Our target is an ABM domain-containing protein from Gammaproteobacteria. The site we are looking at is a largely helical surface, rich in glutamate, with an exposed proline-glycine loop alongside.

Here is the target: MSKVILQGHILVPDNDLETVTKALVVHKELTLEEPGCIVFRVSQSTLQPNRFEVYEEFTSREAFEAHQQRIKASEWGEISKNVTRHYQVTDVPTS

And here is our starting antibody Fv: VH: QVQLVQSGAEVKKPGASVKVSCKAFGYTFTNGWMHWVRQAPGQGLEWVGWILPGKGSTNYAQKFQGRVTMTRDTSISTAYMELSRLRSDDTAVYYCARMGRGKRGFAIWGQGTMVTVSS VL: DIQMTQSPSSVSASVGDRVTIACRASESIGDFLNWYQQRPGKAPQLLIYAADNLHSGVPSRFSGSGSGTDFTLTINSLQPEDFATYYCQQKTSIPLTFGGGTKLEIK

Numbering runs sequentially along each chain, not by an antibody scheme. Every structure is computed rather than measured, so take each effect on binding as a prediction.

At the outset, heavy-chain Trp33 and Leu52 lie against the target's Leu30 and Arg70, while the light chain meets the loop around target Pro35 and Gly36. We compare each mutant with its parent, the best design up to that point.

## Mutant 1: light-chain K91F

We begin in CDR-L3 with K91F, and predicted affinity rises. The lysine touches target Pro35 and hydrogen-bonds to the backbone of Glu33. Phenylalanine gives up that bond but spreads across Glu33, Glu34 and Pro35, keeping the main-chain bond to Gly36. Despite the nearby acids, this loop seems to prefer a flat, nonpolar partner. We carry K91F forward.

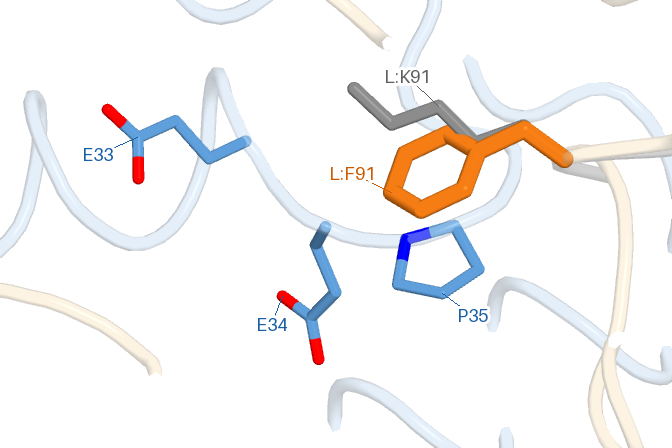
Light-chain K91F, with the old side chain gray, the new one orange, and target Glu33, Glu34 and Pro35 blue. Each close-up shows one of several predicted models, with close polar atoms joined by dashes; a bond that most other predictions lack is treated as absent in the text.

## Mutant 2: heavy-chain R101H, light-chain L96M

Pair R101H with L96M, and predicted affinity falls sharply. In this parent, heavy-chain Arg101 only grazes target Glu33; the histidine rests against Glu29. Light-chain Leu96 sits on target Pro35, which methionine hardly reaches. Less positive charge near the acids or looser packing on the proline could be responsible, and we cannot separate them.

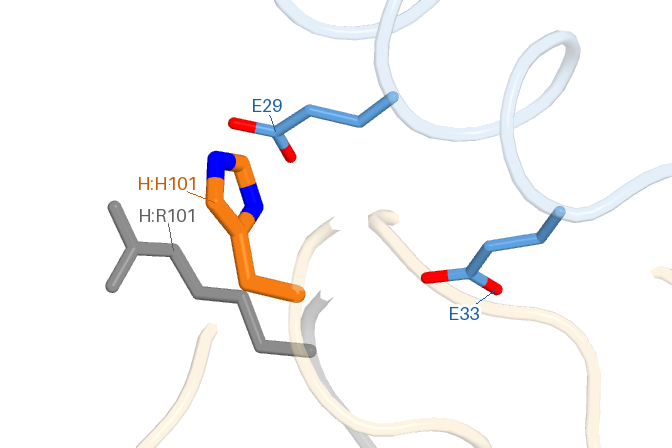
Heavy-chain R101H beside target Glu29 and Glu33.

## Mutant 3: heavy-chain S57Q

S57Q, in CDR-H2, is predicted to stabilize the complex. Serine makes no lasting contact, whereas glutamine hydrogen-bonds to the backbone of target Arg70 and leans on Ser74, so a polar tip with more reach probably helps. Elsewhere, heavy-chain Arg104 gains a bond to the backbone of target Ile38. This becomes the parent.

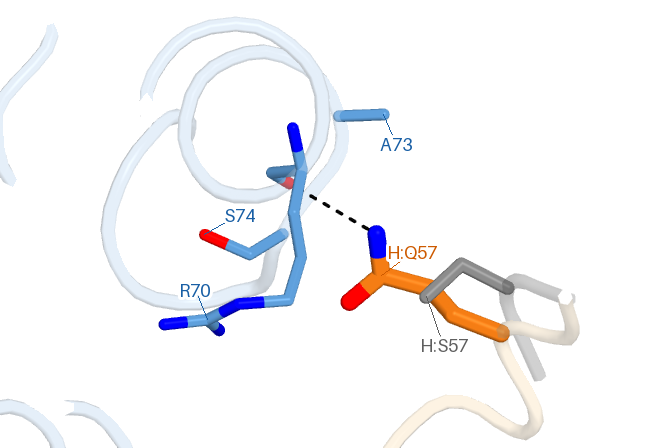
Heavy-chain S57Q with target Arg70, Ala73 and Ser74.

## Mutant 4: light-chain F91Q and L96F

With F91Q and L96F together, predicted affinity drops steeply. The ring at light-chain 96 still meets target Pro35, as leucine does, but glutamine at 91 leaves the Glu33-to-Pro35 stretch and only brushes Gly36. Some heavy-chain contacts disappear too. Moving the ring along CDR-L3 apparently does not preserve its role, though either swap may contribute.

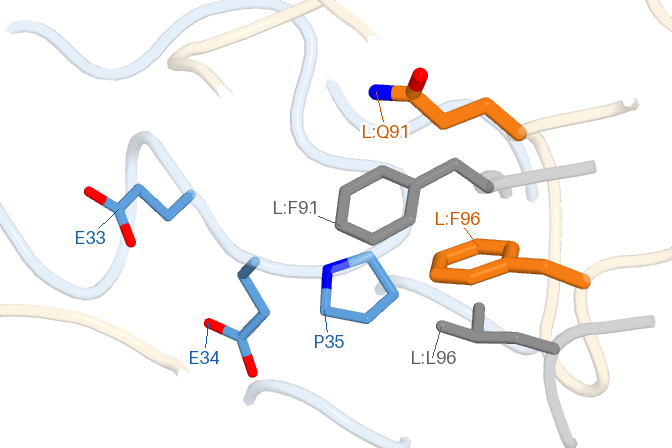
Light-chain F91Q and L96F near target Glu33, Glu34 and Pro35.

## Mutant 5: heavy-chain R104I

In CDR-H3, R104I is predicted to destabilize the complex severely. Isoleucine cannot replace arginine's hydrogen bond to the backbone of target Ile38, and it finds no stable contact. The antibody shifts, and light-chain Thr92 loses its bond to target Thr59, suggesting that the arginine helps hold the whole Fv in place.

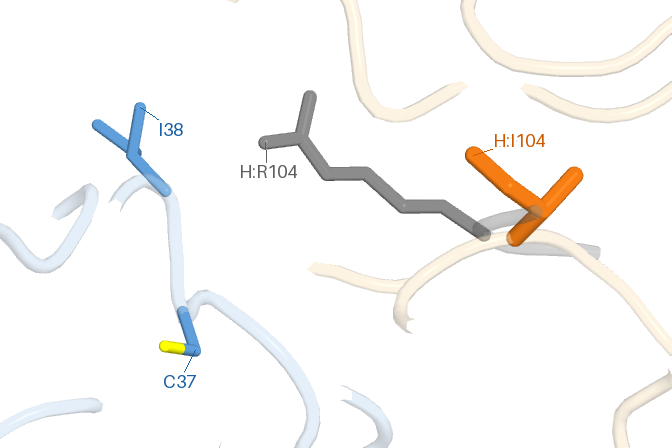
Heavy-chain R104I alongside target Cys37 and Ile38.

## Mutant 6: heavy-chain W33Y

Now W33Y in CDR-H1: predicted affinity falls a long way. Tryptophan covers target Leu30, Glu33, Glu34 and Arg70 and hydrogen-bonds to the Leu30 backbone. Tyrosine touches the same residues, trading that bond for bonds to Glu33, Glu34 and Arg70, while heavy-chain Trp50 leaves Arg70. These contacts do not readily explain so large a loss; the bigger indole may simply fit better.

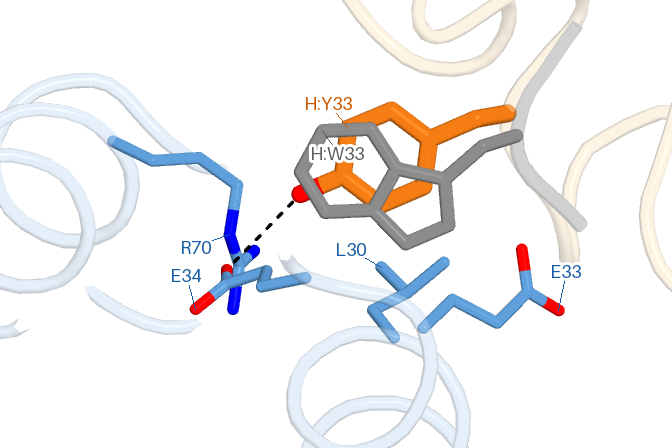
Heavy-chain W33Y among target Leu30, Glu33, Glu34 and Arg70.

## Mutant 7: heavy-chain W33R

W33R lowers predicted affinity drastically. The model cannot place this mutant reliably, so we have no new contacts to read. Plausibly, a flexible, charged side chain cannot reproduce tryptophan's broad packing against target Leu30 and Arg70.

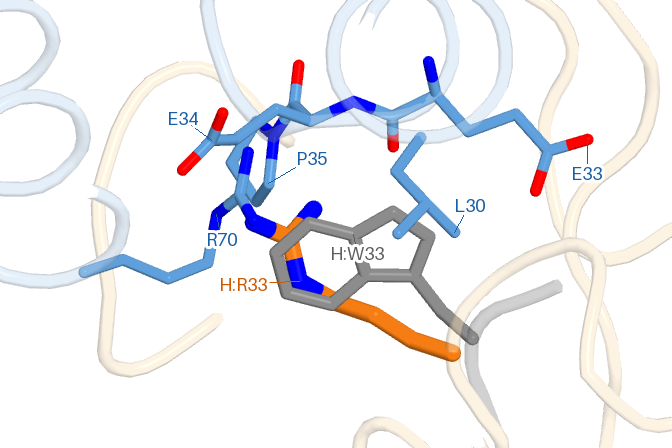
Heavy-chain W33R laid onto the parent's pose, with target Leu30, Glu33, Glu34, Pro35 and Arg70.

## Mutant 8: light-chain F91R

The F91R swap is predicted to destabilize the complex strongly. Arginine hydrogen-bonds to the backbones of target Glu33 and Glu34, but the ring's packing is gone. Light-chain Thr92 also loses its bond to target Gly36, and heavy-chain Arg104 its bond to Ile38. As with lysine, polar contacts seem a poor substitute for covering the loop.

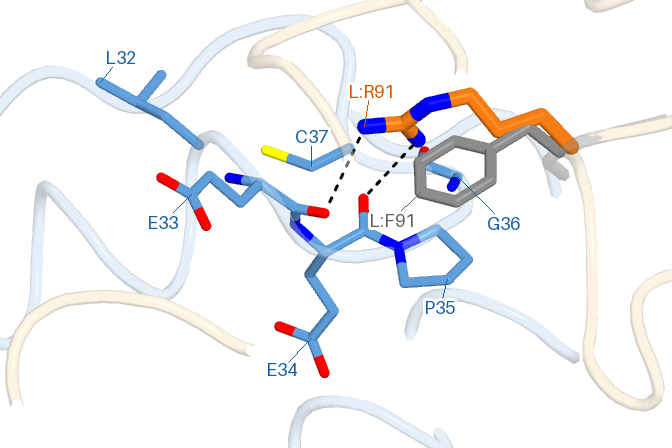
Light-chain F91R against the target stretch from Leu32 to Cys37.

## Mutant 9: heavy-chain L52E

L52E, in CDR-H2, brings a large fall in predicted affinity. Leucine spans target Leu30 and Arg70. You might expect glutamate to pair with that arginine, but it keeps only Leu30, and heavy-chain Gln57 comes off target Ser74. Arg70 appears to serve here as a packing surface.

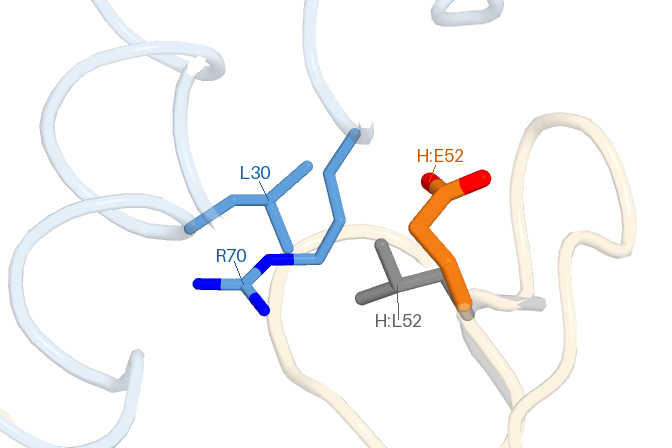
Heavy-chain L52E with target Leu30 and Arg70.

## Mutant 10: heavy-chain G32H and M99V

Combine G32H in CDR-H1 with M99V in CDR-H3, and predicted affinity rises. Glycine scarcely reaches target Leu30 and Glu33, whereas histidine lies against Glu33 and hydrogen-bonds to it. Valine preserves methionine's contact with that same glutamate. The new bond is an attractive explanation, but neither swap is tested alone. Both join the parent.

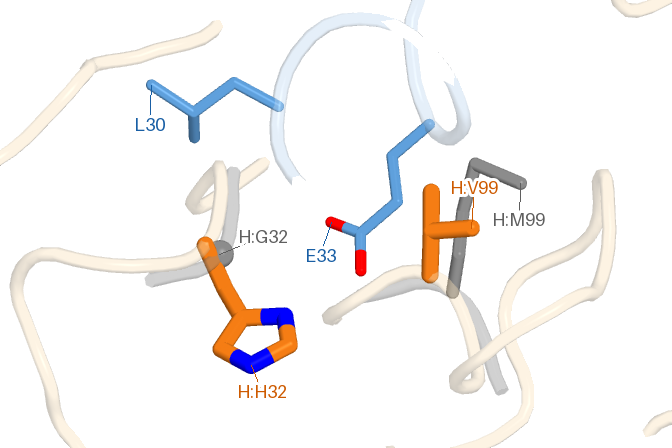
Heavy-chain G32H and M99V around target Leu30 and Glu33.

## Mutant 11: heavy-chain Q57L

With Q57L, predicted affinity falls markedly. Leucine touches target Arg70 and Ala73, but lacks glutamine's bond to the Arg70 backbone and its contact with Ser74. Heavy-chain Asn31 also loses a bond to target Glu29. Recalling the serine, we can infer that this position needs both length and polarity.

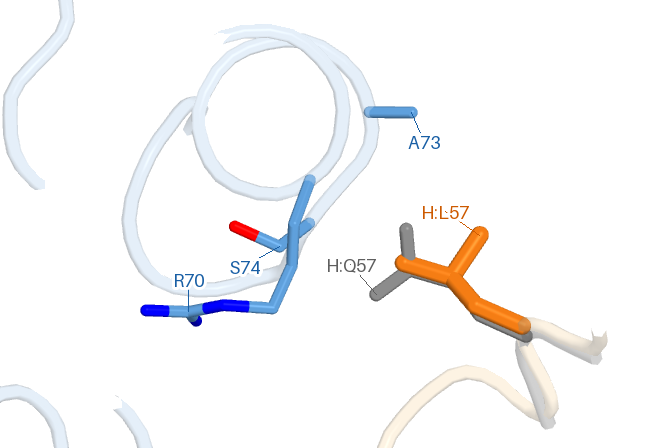
Heavy-chain Q57L next to target Arg70, Ala73 and Ser74.

## Mutant 12: heavy-chain W33D

W33D is predicted to destabilize the complex greatly. Aspartate forms a salt bridge with target Arg70, but surrenders all of tryptophan's packing and its bond to the Leu30 backbone. A charge pair apparently cannot repay the loss of so much surface.

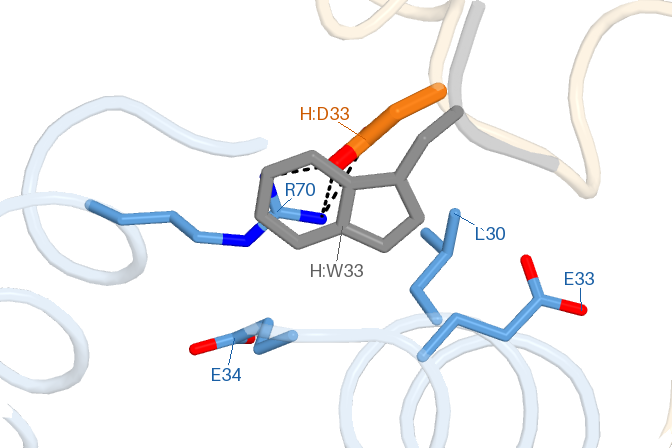
Heavy-chain W33D amid target Leu30, Glu33, Glu34 and Arg70.

## Mutant 13: heavy-chain V99I, light-chain T92Y

When V99I accompanies T92Y, predicted affinity falls. Isoleucine meets target Glu33, as valine does. Tyrosine keeps the main-chain bond to target Gly36, reaches Met1, and replaces threonine's bond to Thr59 with one to that residue's backbone. Meanwhile, light-chain Glu27 leaves Met1, and heavy-chain Asn31 and Trp50 lose contacts. Those losses may outweigh the gains, though we cannot assign them to either swap.

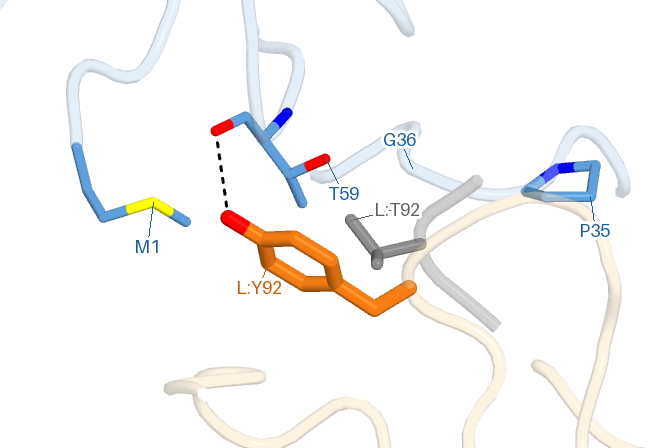
Light-chain T92Y with target Met1, Pro35, Gly36 and Thr59.

## Mutant 14: heavy-chain R104S, light-chain F91R

R104S plus F91R sends predicted affinity far down, and the modelled placement is too uncertain to interpret. F91R is already costly alone, and serine is probably too short to make arginine's bond to target Ile38.

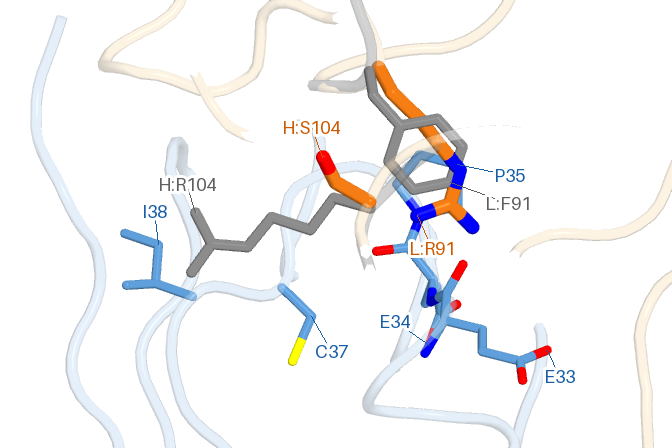
Light-chain F91R and heavy-chain R104S laid onto the parent's pose, with target Glu33, Glu34, Pro35, Cys37 and Ile38.

## Mutant 15: heavy-chain N31H

N31H, in CDR-H1, leaves predicted affinity essentially unchanged. Both side chains hydrogen-bond to target Glu29, and histidine's added contact with Val26 brings no evident benefit. We keep the parent.

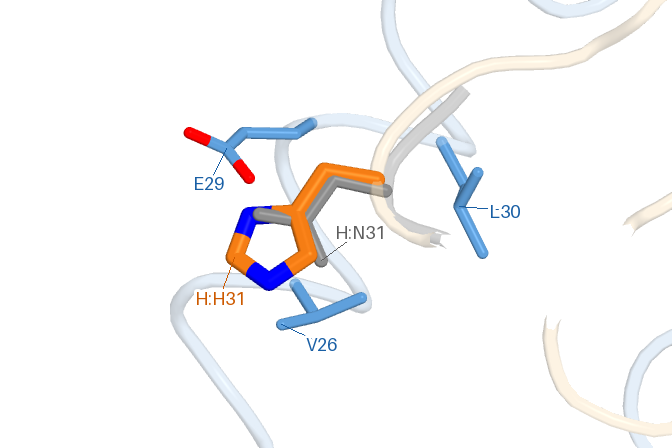
Heavy-chain N31H beside target Val26, Glu29 and Leu30.

## What this target wants

The best design is mutant 10, carrying light-chain K91F and heavy-chain G32H, S57Q and M99V. Its predicted affinity is far above the start's, and its interface is modelled with confidence.

Here is its sequence: VH: QVQLVQSGAEVKKPGASVKVSCKAFGYTFTNHWMHWVRQAPGQGLEWVGWILPGKGQTNYAQKFQGRVTMTRDTSISTAYMELSRLRSDDTAVYYCARVGRGKRGFAIWGQGTMVTVSS VL: DIQMTQSPSSVSASVGDRVTIACRASESIGDFLNWYQQRPGKAPQLLIYAADNLHSGVPSRFSGSGSGTDFTLTINSLQPEDFATYYCQQFTSIPLTFGGGTKLEIK

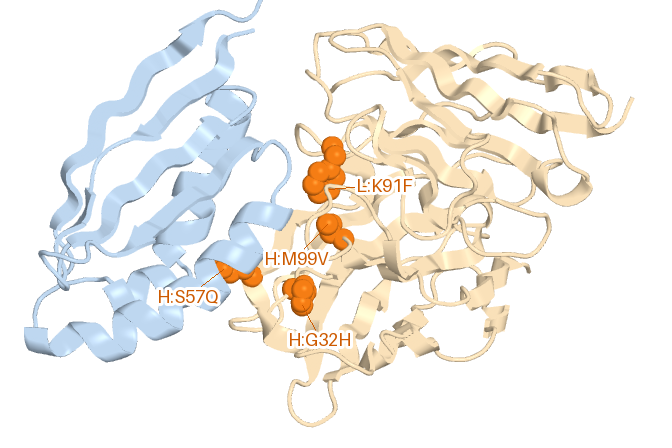
The final complex, with the target pale blue, the antibody pale orange, and side chains that differ from the start as orange spheres.

So what do the predictions favor? First, packing, even on this acidic site: heavy-chain Trp33 and Leu52 against target Leu30 and Arg70, and an aromatic ring at light-chain 91 over target Pro35, with light-chain Leu96 and Thr92 retained beside it.

Second, they favor long polar side chains that reach the target's backbone: heavy-chain Gln57 to Arg70, and heavy-chain Arg104 to Ile38. Around target Glu33, they favor heavy-chain His32 and Val99 as a pair, while heavy-chain 31 accepts either asparagine or histidine.

They argue against putting charge at heavy-chain 33 or 52 or light-chain 91, against making heavy-chain 57 or 104 aliphatic, and against giving up heavy-chain Trp33, even for a tyrosine that offers new hydrogen bonds.